# Designing a minibinder against a Hymenobacter response regulatory domain

The starting design was a 74-residue minibinder with three helices, modelled against a response regulatory domain-containing protein from Hymenobacter. All structures and outcomes described here are computational predictions, with no experimental test behind them.

Target sequence: MSQPVSLIRLALADDHVLFRKGLRALLSSFPNVEIVAEAGDGQELLELIDQLPTPPQVVLMDLQMPVLDGLQTTRLLRVQYPRVRVVIISMHDEPELIEQLVAEGAHGYLLKNASPEEMKLAIEAAAQDHAASLSLA

Starting binder sequence: PMSKEELLRRLEEFKEEIREALRRGDEDEAERLLEDAYEFFKENANDDIPPESLVFGLGVDQEDYRAAQERRRR

Predicted starting complex, target first:
């Protein structure tokens, strides 16, 4: 058997059920990704992460969610789980918003129509940055 | 084994069925249709187009449909 690996523990948050189901199917096909939490809003995401024995390495997170949106959730993750890498996903390319997301602590940005390969590369880049943060401790 | 053209035609058919269900507000039917599409592509997709990629594409298309509908309300 080749190495089907769960090297990247990933959580995802998006309030659009059909997109989230499609995204889960895609991510499950990546041999180096394990989905450890799946939420419909930022508050649910934070609650699920609190329940995990170990936080995820990467969070894929939609900006526009009910209850607690992606920007506010990113701010709270930065405080509560500073090693978690956040990759924002969005329908639209908005340069001013990207600058704000980076300022708030996001570690990546994707369009929702990104190719499967672009998605994989962004997740792997965030996971690499997570590993690098551990060596700086 | 189904041709790439037939797979894409069936993908467009699933897209339209899901959009019709969403127009009616029938989210449960839309979810069932997505699962039906996954099972269809799992049995019929070839090595060039994995079923996971097709199901992801359906999810993206429905998100784009939602955004387009929101823009029209302006």

The binder lay across the target helix running from Val17 to Ser29. Binder Leu22, in helix 1, and Ala30, Glu31 and Leu34, in helix 2, gathered around target Leu18. From helix 3, Glu52 rested against target Ala25 and Ser29, while Phe56 occupied a hydrophobic patch formed by target Phe19, Gly22, Leu23, Leu26 and Met119. Farther along, binder Val60, Glu63 and Asp64 reached the target's loops, where Glu63 made a hydrogen bond to His16 and a salt bridge with Lys112.

Each variant was compared with the parent sequence, meaning the best design up to that point. All mutations were in the binder.

## p.Gly59Lys/p.Glu63Tyr/p.Asp64Val

The variant p.Gly59Lys/p.Glu63Tyr/p.Asp64Val was a far poorer predicted binder than the parent sequence. It could not be placed reliably on the target, so its contacts were unknown.

All three positions lay in helix 3. Gly59 had grazed target Leu18 and Phe19, where a long, charged lysine may have found little room. Tyrosine could not reproduce the salt bridge from Glu63 to target Lys112, and valine altered the side chain resting on target Met91. Any of these could have contributed.

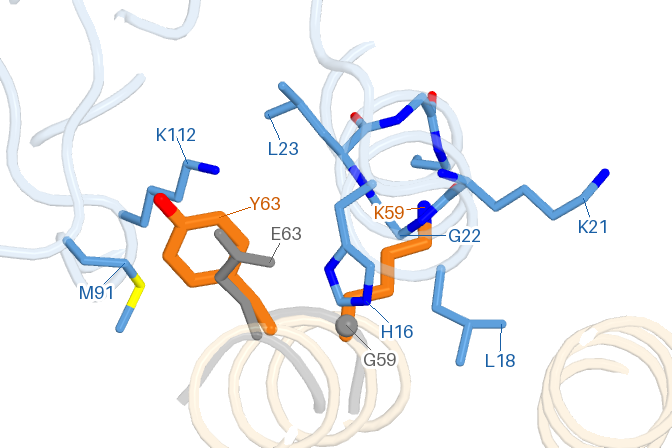
The variant laid onto the earlier design's pose, showing p.Glu63Tyr and p.Gly59Lys near target His16, Leu18, Met91 and Lys112, with old side chains gray, new ones orange and target residues blue. Dashes in these pictures mark polar contacts in a single prediction; some don't hold up in repeat predictions, and the text doesn't count them.

## p.Glu31Gln/p.Gly59Met

Combining p.Glu31Gln with p.Gly59Met also gave a much poorer predicted binder, with no dependable pose. Glu31 had lain against target Val17, Leu18 and Lys21, and glutamine kept its shape while removing its charge. Methionine put a long side chain where glycine had none. Since it was uncharged, crowding offered an explanation shared with Lys59, although neither mutation was tested alone.

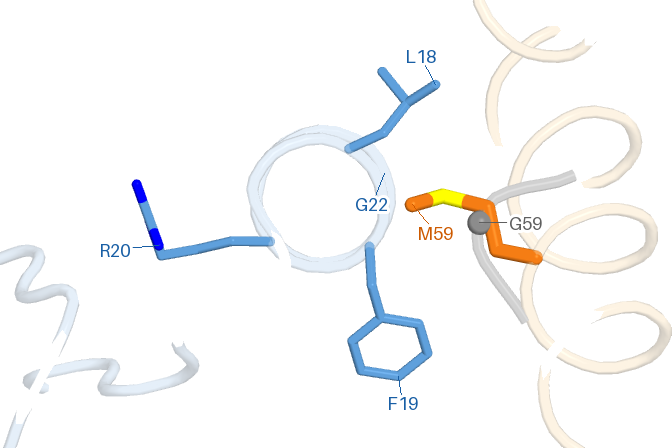
The p.Gly59Met mutation with target Leu18, Phe19, Arg20 and Gly22.

## p.Glu31Asp/p.Gly59Lys/p.Glu63Tyr

A far poorer predicted binder resulted from p.Glu31Asp/p.Gly59Lys/p.Glu63Tyr. Its position on the target was again uncertain. Aspartate shortened the side chain beside target Leu18 and Lys21, and tyrosine removed the charge facing target Lys112. The feature common to all the variants so far was a large residue at position 59, which made it a reasonable suspect.

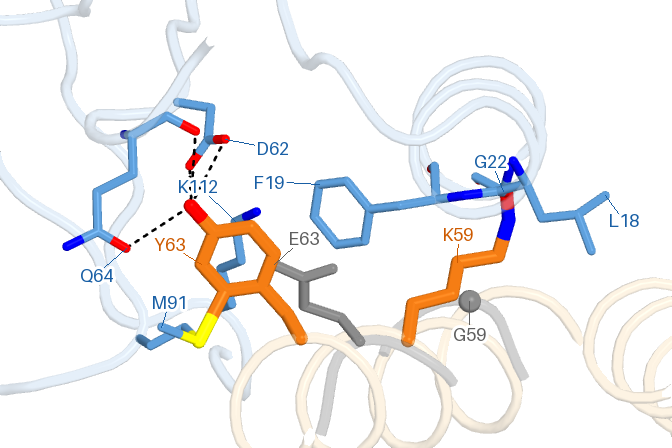
The p.Glu63Tyr and p.Gly59Lys mutations with nearby target residues, including Leu18, Phe19, Met91 and Lys112.

## p.Leu34Ala

On its own, p.Leu34Ala made the design a much poorer predicted binder. Leu34 had extended from helix 2 onto target Leu18 and Lys21, and the alanine variant had no well-defined binding mode. Leucine can cover both another leucine and the hydrocarbon stem of a lysine. Cutting it back to a methyl group probably left a gap in that packing.

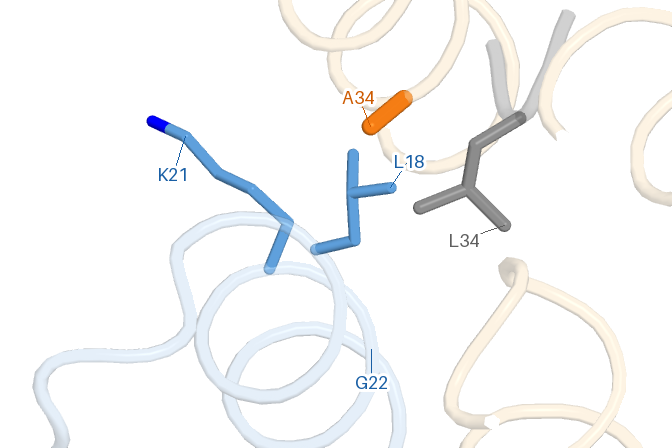
The p.Leu34Ala mutation opposite target Leu18, Lys21 and Gly22.

## p.Leu22Met/p.Glu63Lys/p.Arg66Lys

With p.Leu22Met/p.Glu63Lys/p.Arg66Lys, the design was about as good a predicted binder as the parent sequence, which was retained.

Lys63 gave up the glutamate's bonds to target His16 and Lys112, but formed salt bridges with target Asp14 and Asp62 and leaned on His16, Phe19 and Met91. This part of the target carried both charges, so either sign could find a partner. Lys66 pressed more closely on target His16 than arginine had, whereas Met22 only brushed target Leu18. Binder Val60 lost its packing with target Lys112 and Asn113, and binder Asp64 with target Met91. Gains and losses may have cancelled.

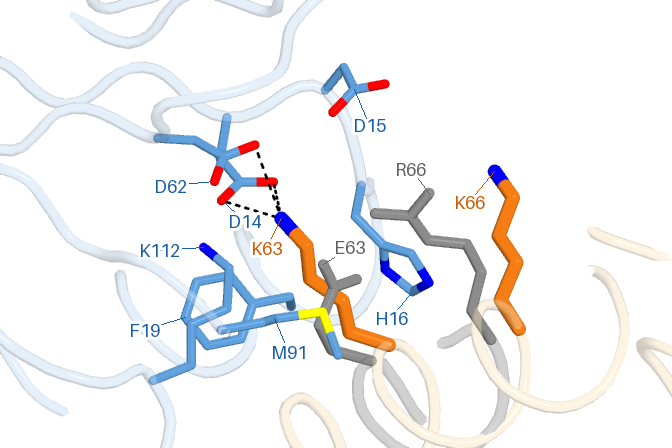
The p.Glu63Lys and p.Arg66Lys mutations among target Asp14, His16, Asp62 and Lys112.

## p.Glu52Asp/p.Asp64Ile

The pair p.Glu52Asp/p.Asp64Ile produced a far poorer predicted binder, for which no convincing arrangement emerged. Aspartate kept the charge of Glu52 but, being one methylene shorter, may not have reached target Ala25 and Ser29. Isoleucine put a branched, nonpolar side chain by target Met91. Their effects could not be separated.

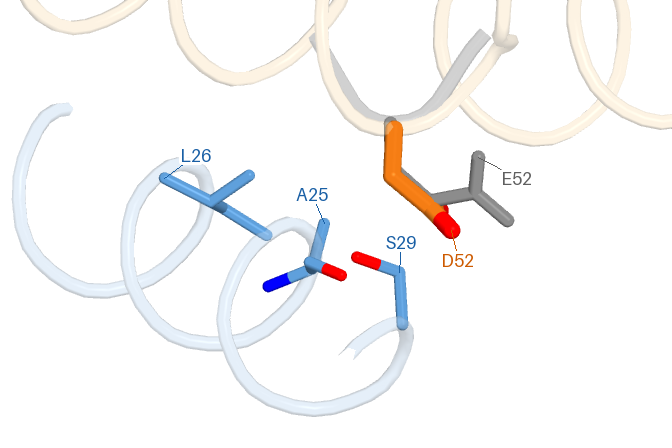
The p.Glu52Asp mutation near target Ala25, Leu26 and Ser29.

## p.Glu52His

The single mutation p.Glu52His likewise yielded a much poorer predicted binder. With no trustworthy pose, the cause remained uncertain. Glutamate had lain along the small target residues Ala25 and Ser29, and a rigid ring may have suited that surface less well. A need for a long, flexible side chain would also fit the aspartate result.

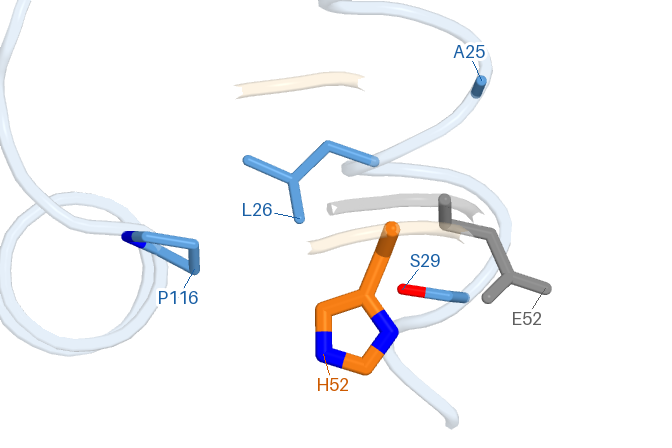
The p.Glu52His variant laid onto the earlier design's pose, beside target Ala25, Leu26, Ser29 and Pro116.

## p.Leu22Tyr

After p.Leu22Tyr, the design was neither a better nor a poorer predicted binder, and the mutation was not kept. Tyrosine surrendered the leucine's packing on target Leu18 and only skimmed target His16, while binder Glu63 gained contact with target Phe19. As with methionine, the contact between helix 1 and target Leu18 appeared dispensable.

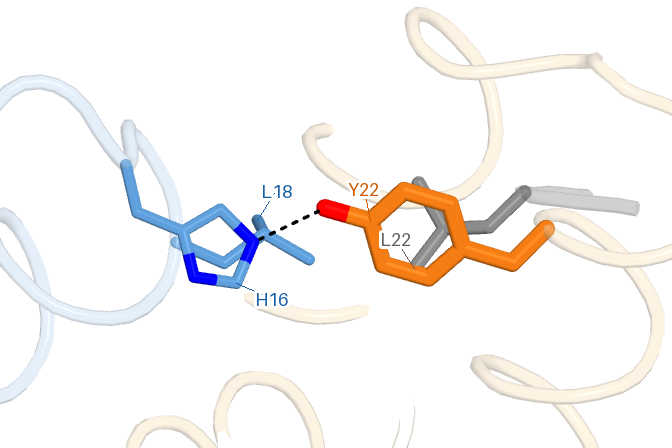
The p.Leu22Tyr mutation with target His16 and Leu18.

## p.Leu34Phe

The p.Leu34Phe variant was a better predicted binder and became the parent sequence. Phenylalanine preserved the packing on target Leu18 and Lys21 and extended it to target Gly22. Glycine leaves an open spot on a helix surface, and the broad ring plausibly covered it. The gain came even though binder Leu22 and Ala30 no longer packed against target Leu18.

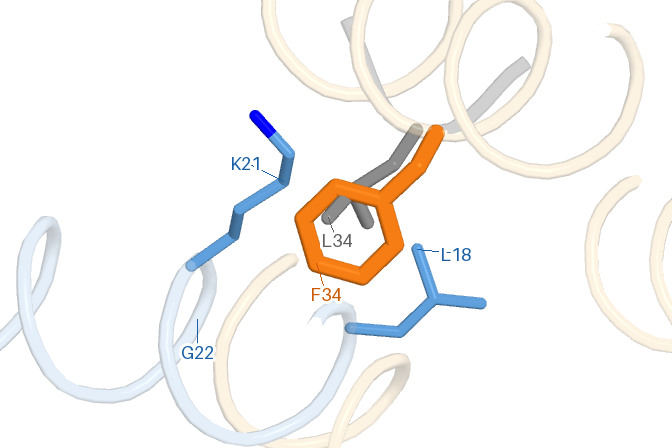
The p.Leu34Phe mutation against target Leu18, Lys21 and Gly22.

## p.Ala30Leu/p.Phe34Val/p.Arg71Met

Introducing p.Ala30Leu/p.Phe34Val/p.Arg71Met left a far poorer predicted binder that lacked a reliable pose. Ala30 and Arg71 had made only glancing contact with target Leu18 and His92, respectively, whereas Phe34 had been well engaged. Shrinking it to valine was the likeliest cause, given the alanine result, although the other mutations could have contributed.

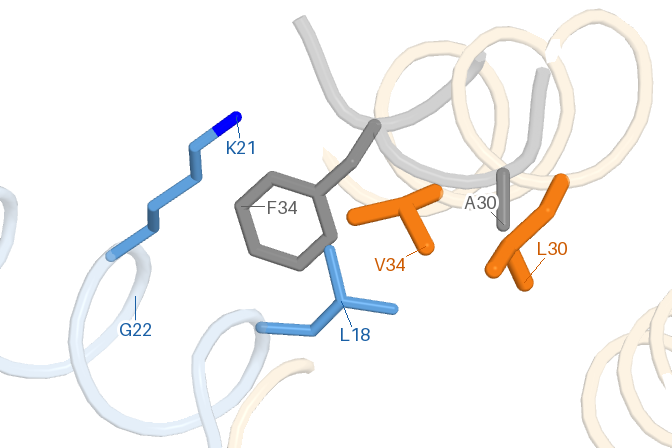
The p.Phe34Val and p.Ala30Leu mutations near target Leu18, Lys21 and Gly22.

## p.Ser53Tyr/p.Phe56Tyr

A better predicted binder came from p.Ser53Tyr/p.Phe56Tyr, and both helix 3 mutations were carried forward. Ser53 had scarcely reached target Leu26 and Pro116, but Tyr53 packed against both. Tyr56 stayed in the hydrophobic patch, touched target Pro116 and hydrogen-bonded to the backbone of target Lys112 and Ala114.

Tyrosine seemed well matched to a nonpolar surface bordered by a loop: its ring supplied packing, and its hydroxyl met exposed backbone groups. Binder Asp64 loosened its contact with target Met91. Neither tyrosine could be credited individually.

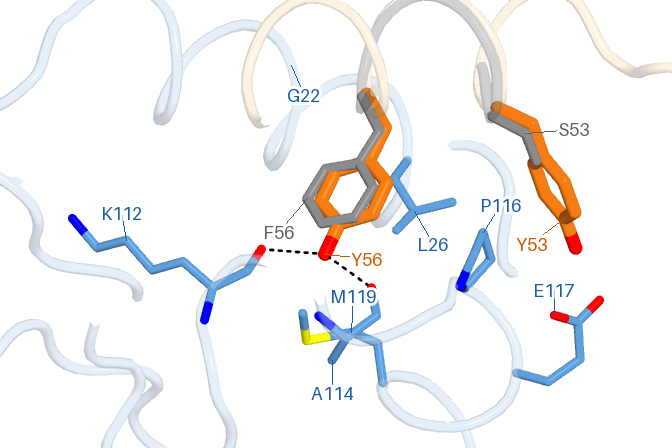
The p.Phe56Tyr and p.Ser53Tyr mutations with target Leu26, Lys112, Ala114, Pro116 and Met119.

## p.Glu31Asp/p.Tyr53Val/p.Tyr56Gln

The variant p.Glu31Asp/p.Tyr53Val/p.Tyr56Gln was a much poorer predicted binder. Val53 hardly reached target Leu26 and Pro116. Gln56 still touched target Gly22 and Leu26, but lost Leu23, Pro116, Met119 and the backbone hydrogen bonds. Asp31 exchanged its packing for a salt bridge with target Lys21, while binder Glu63 left target Phe19 and approached the like-charged target Asp62. Removing the rings probably uncovered too much hydrophobic surface for the new ion pair to compensate.

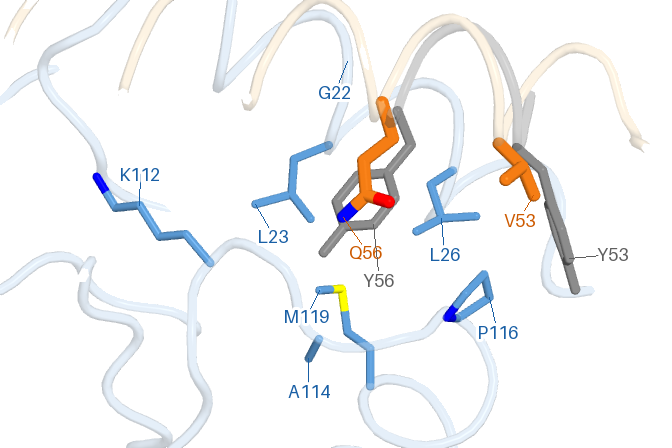
The p.Tyr56Gln and p.Tyr53Val mutations facing target Gly22, Leu23, Leu26, Pro116 and Met119.

## p.Glu35Asp/p.Gly59Ala/p.Asp64Asn

Together, p.Glu35Asp/p.Gly59Ala/p.Asp64Asn made a better predicted binder, which became the parent sequence. Ala59 packed on target Phe19, which glycine had only grazed. A methyl group may have fitted where lysine and methionine were too large, and alanine also favors a helix more than glycine does.

Asp35 maintained the glutamate's salt bridge with target Lys21, and Asn64 remained in marginal contact with target Met91. Binder Glu31 gained a salt bridge to target Lys21 but left Val17, and binder Tyr56 lost packing with target Gly22 and Met119. Alanine offered the clearest explanation, but its effect was not isolated.

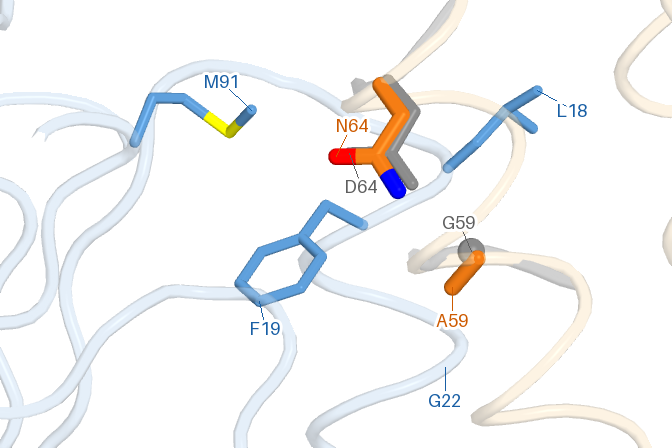
The p.Gly59Ala and p.Asp64Asn mutations with target Leu18, Phe19, Gly22 and Met91.

## p.Ile49Val

The p.Ile49Val variant was an essentially equivalent predicted binder and was not adopted. Neither side chain made steady contact with the target from this loop position, so removing a methyl group presumably mattered little.

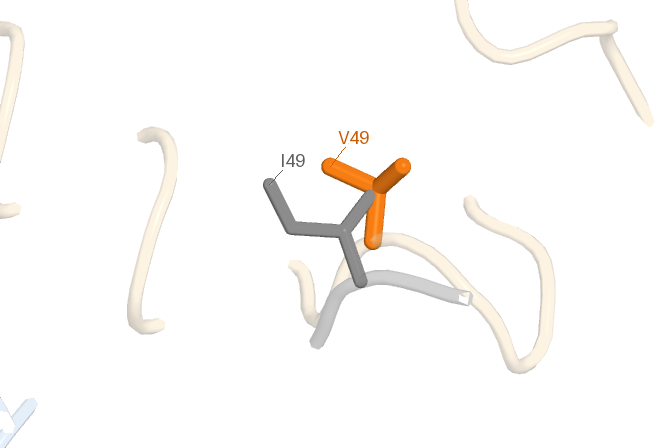
The p.Ile49Val mutation, with no target residue close enough to be drawn.

## p.Glu31Leu

With p.Glu31Leu, the design remained a comparable predicted binder, and glutamate was retained. Leucine lost the salt bridge with target Lys21, kept the packing on Leu18 and Lys21, and added Val17. Hydrophobic contact apparently made up for the ion pair, so a negative charge was not required here in this parent sequence.

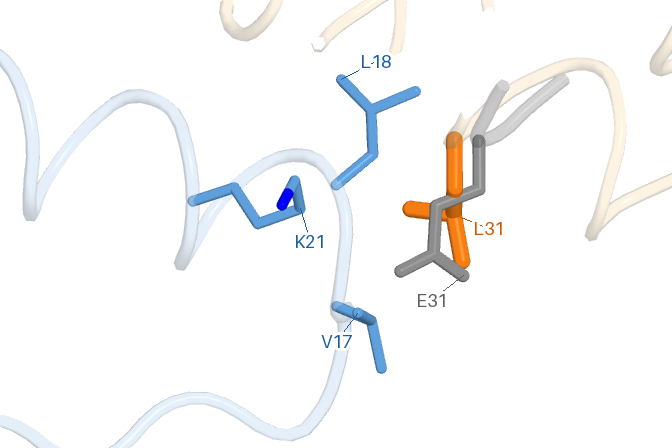
The p.Glu31Leu mutation beside target Val17, Leu18 and Lys21.

## p.Asp36Glu/p.Asp47Pro/p.Arg72Ala

The combination p.Asp36Glu/p.Asp47Pro/p.Arg72Ala gave a similar predicted binder and was not carried forward. The positions lay in helix 2, a loop and helix 3, respectively. None held a lasting contact with the target before or after mutation, consistent with the lack of change.

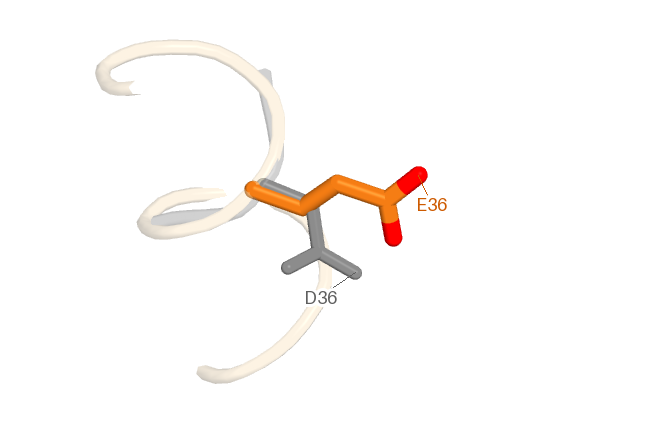
The p.Asp36Glu mutation, with no target residue near enough to be shown.

## The final design

The best design carried p.Leu34Phe/p.Glu35Asp/p.Ser53Tyr/p.Phe56Tyr/p.Gly59Ala/p.Asp64Asn. It was a far better predicted binder than the starting design, and its interface was modelled with confidence.

Final binder sequence: PMSKEELLRRLEEFKEEIREALRRGDEDEAERLFDDAYEFFKENANDDIPPEYLVYGLAVDQENYRAAQERRRR

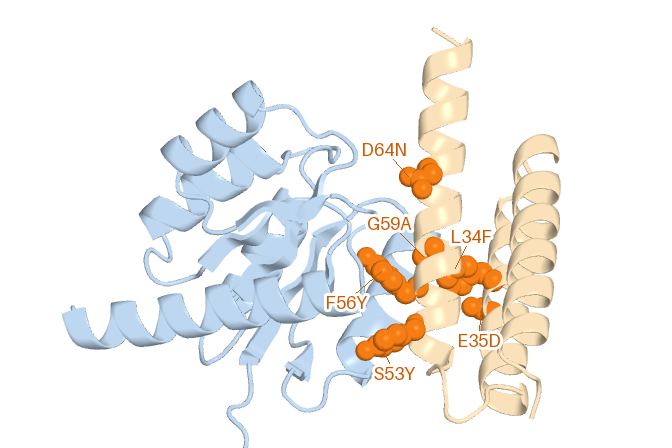
The whole final complex, with the target pale blue, the binder pale orange and side chains that differ from the start shown as orange spheres.

## What the predictions favored

The predictions favored aromatic coverage of the target's exposed helix. Binder position 34 did best with phenylalanine over target Leu18, Lys21 and Gly22. Tyrosines at binder positions 53 and 56 together covered target Phe19, Leu23, Leu26 and Pro116, with Tyr56 also bonding to the backbone of target Lys112 and Ala114. Alanine appeared to suit the space between binder position 59 and target Phe19, and glutamate remained the preferred residue at position 52, against target Ala25 and Ser29.

The edges allowed more choice. Binder Glu31 and Asp35 paired with target Lys21, though leucine served about as well at position 31. Binder Glu63 engaged target His16 and Lys112, while lysine there, accompanied by other mutations, found acidic partners instead. Position 22 and the tested positions away from the target tolerated change without benefit.

The models argued against small side chains at position 34 and histidine at 52. On the less direct evidence of combined mutations, they also disfavored shortening residue 52, placing long side chains at 59 and removing the rings at 53 and 56.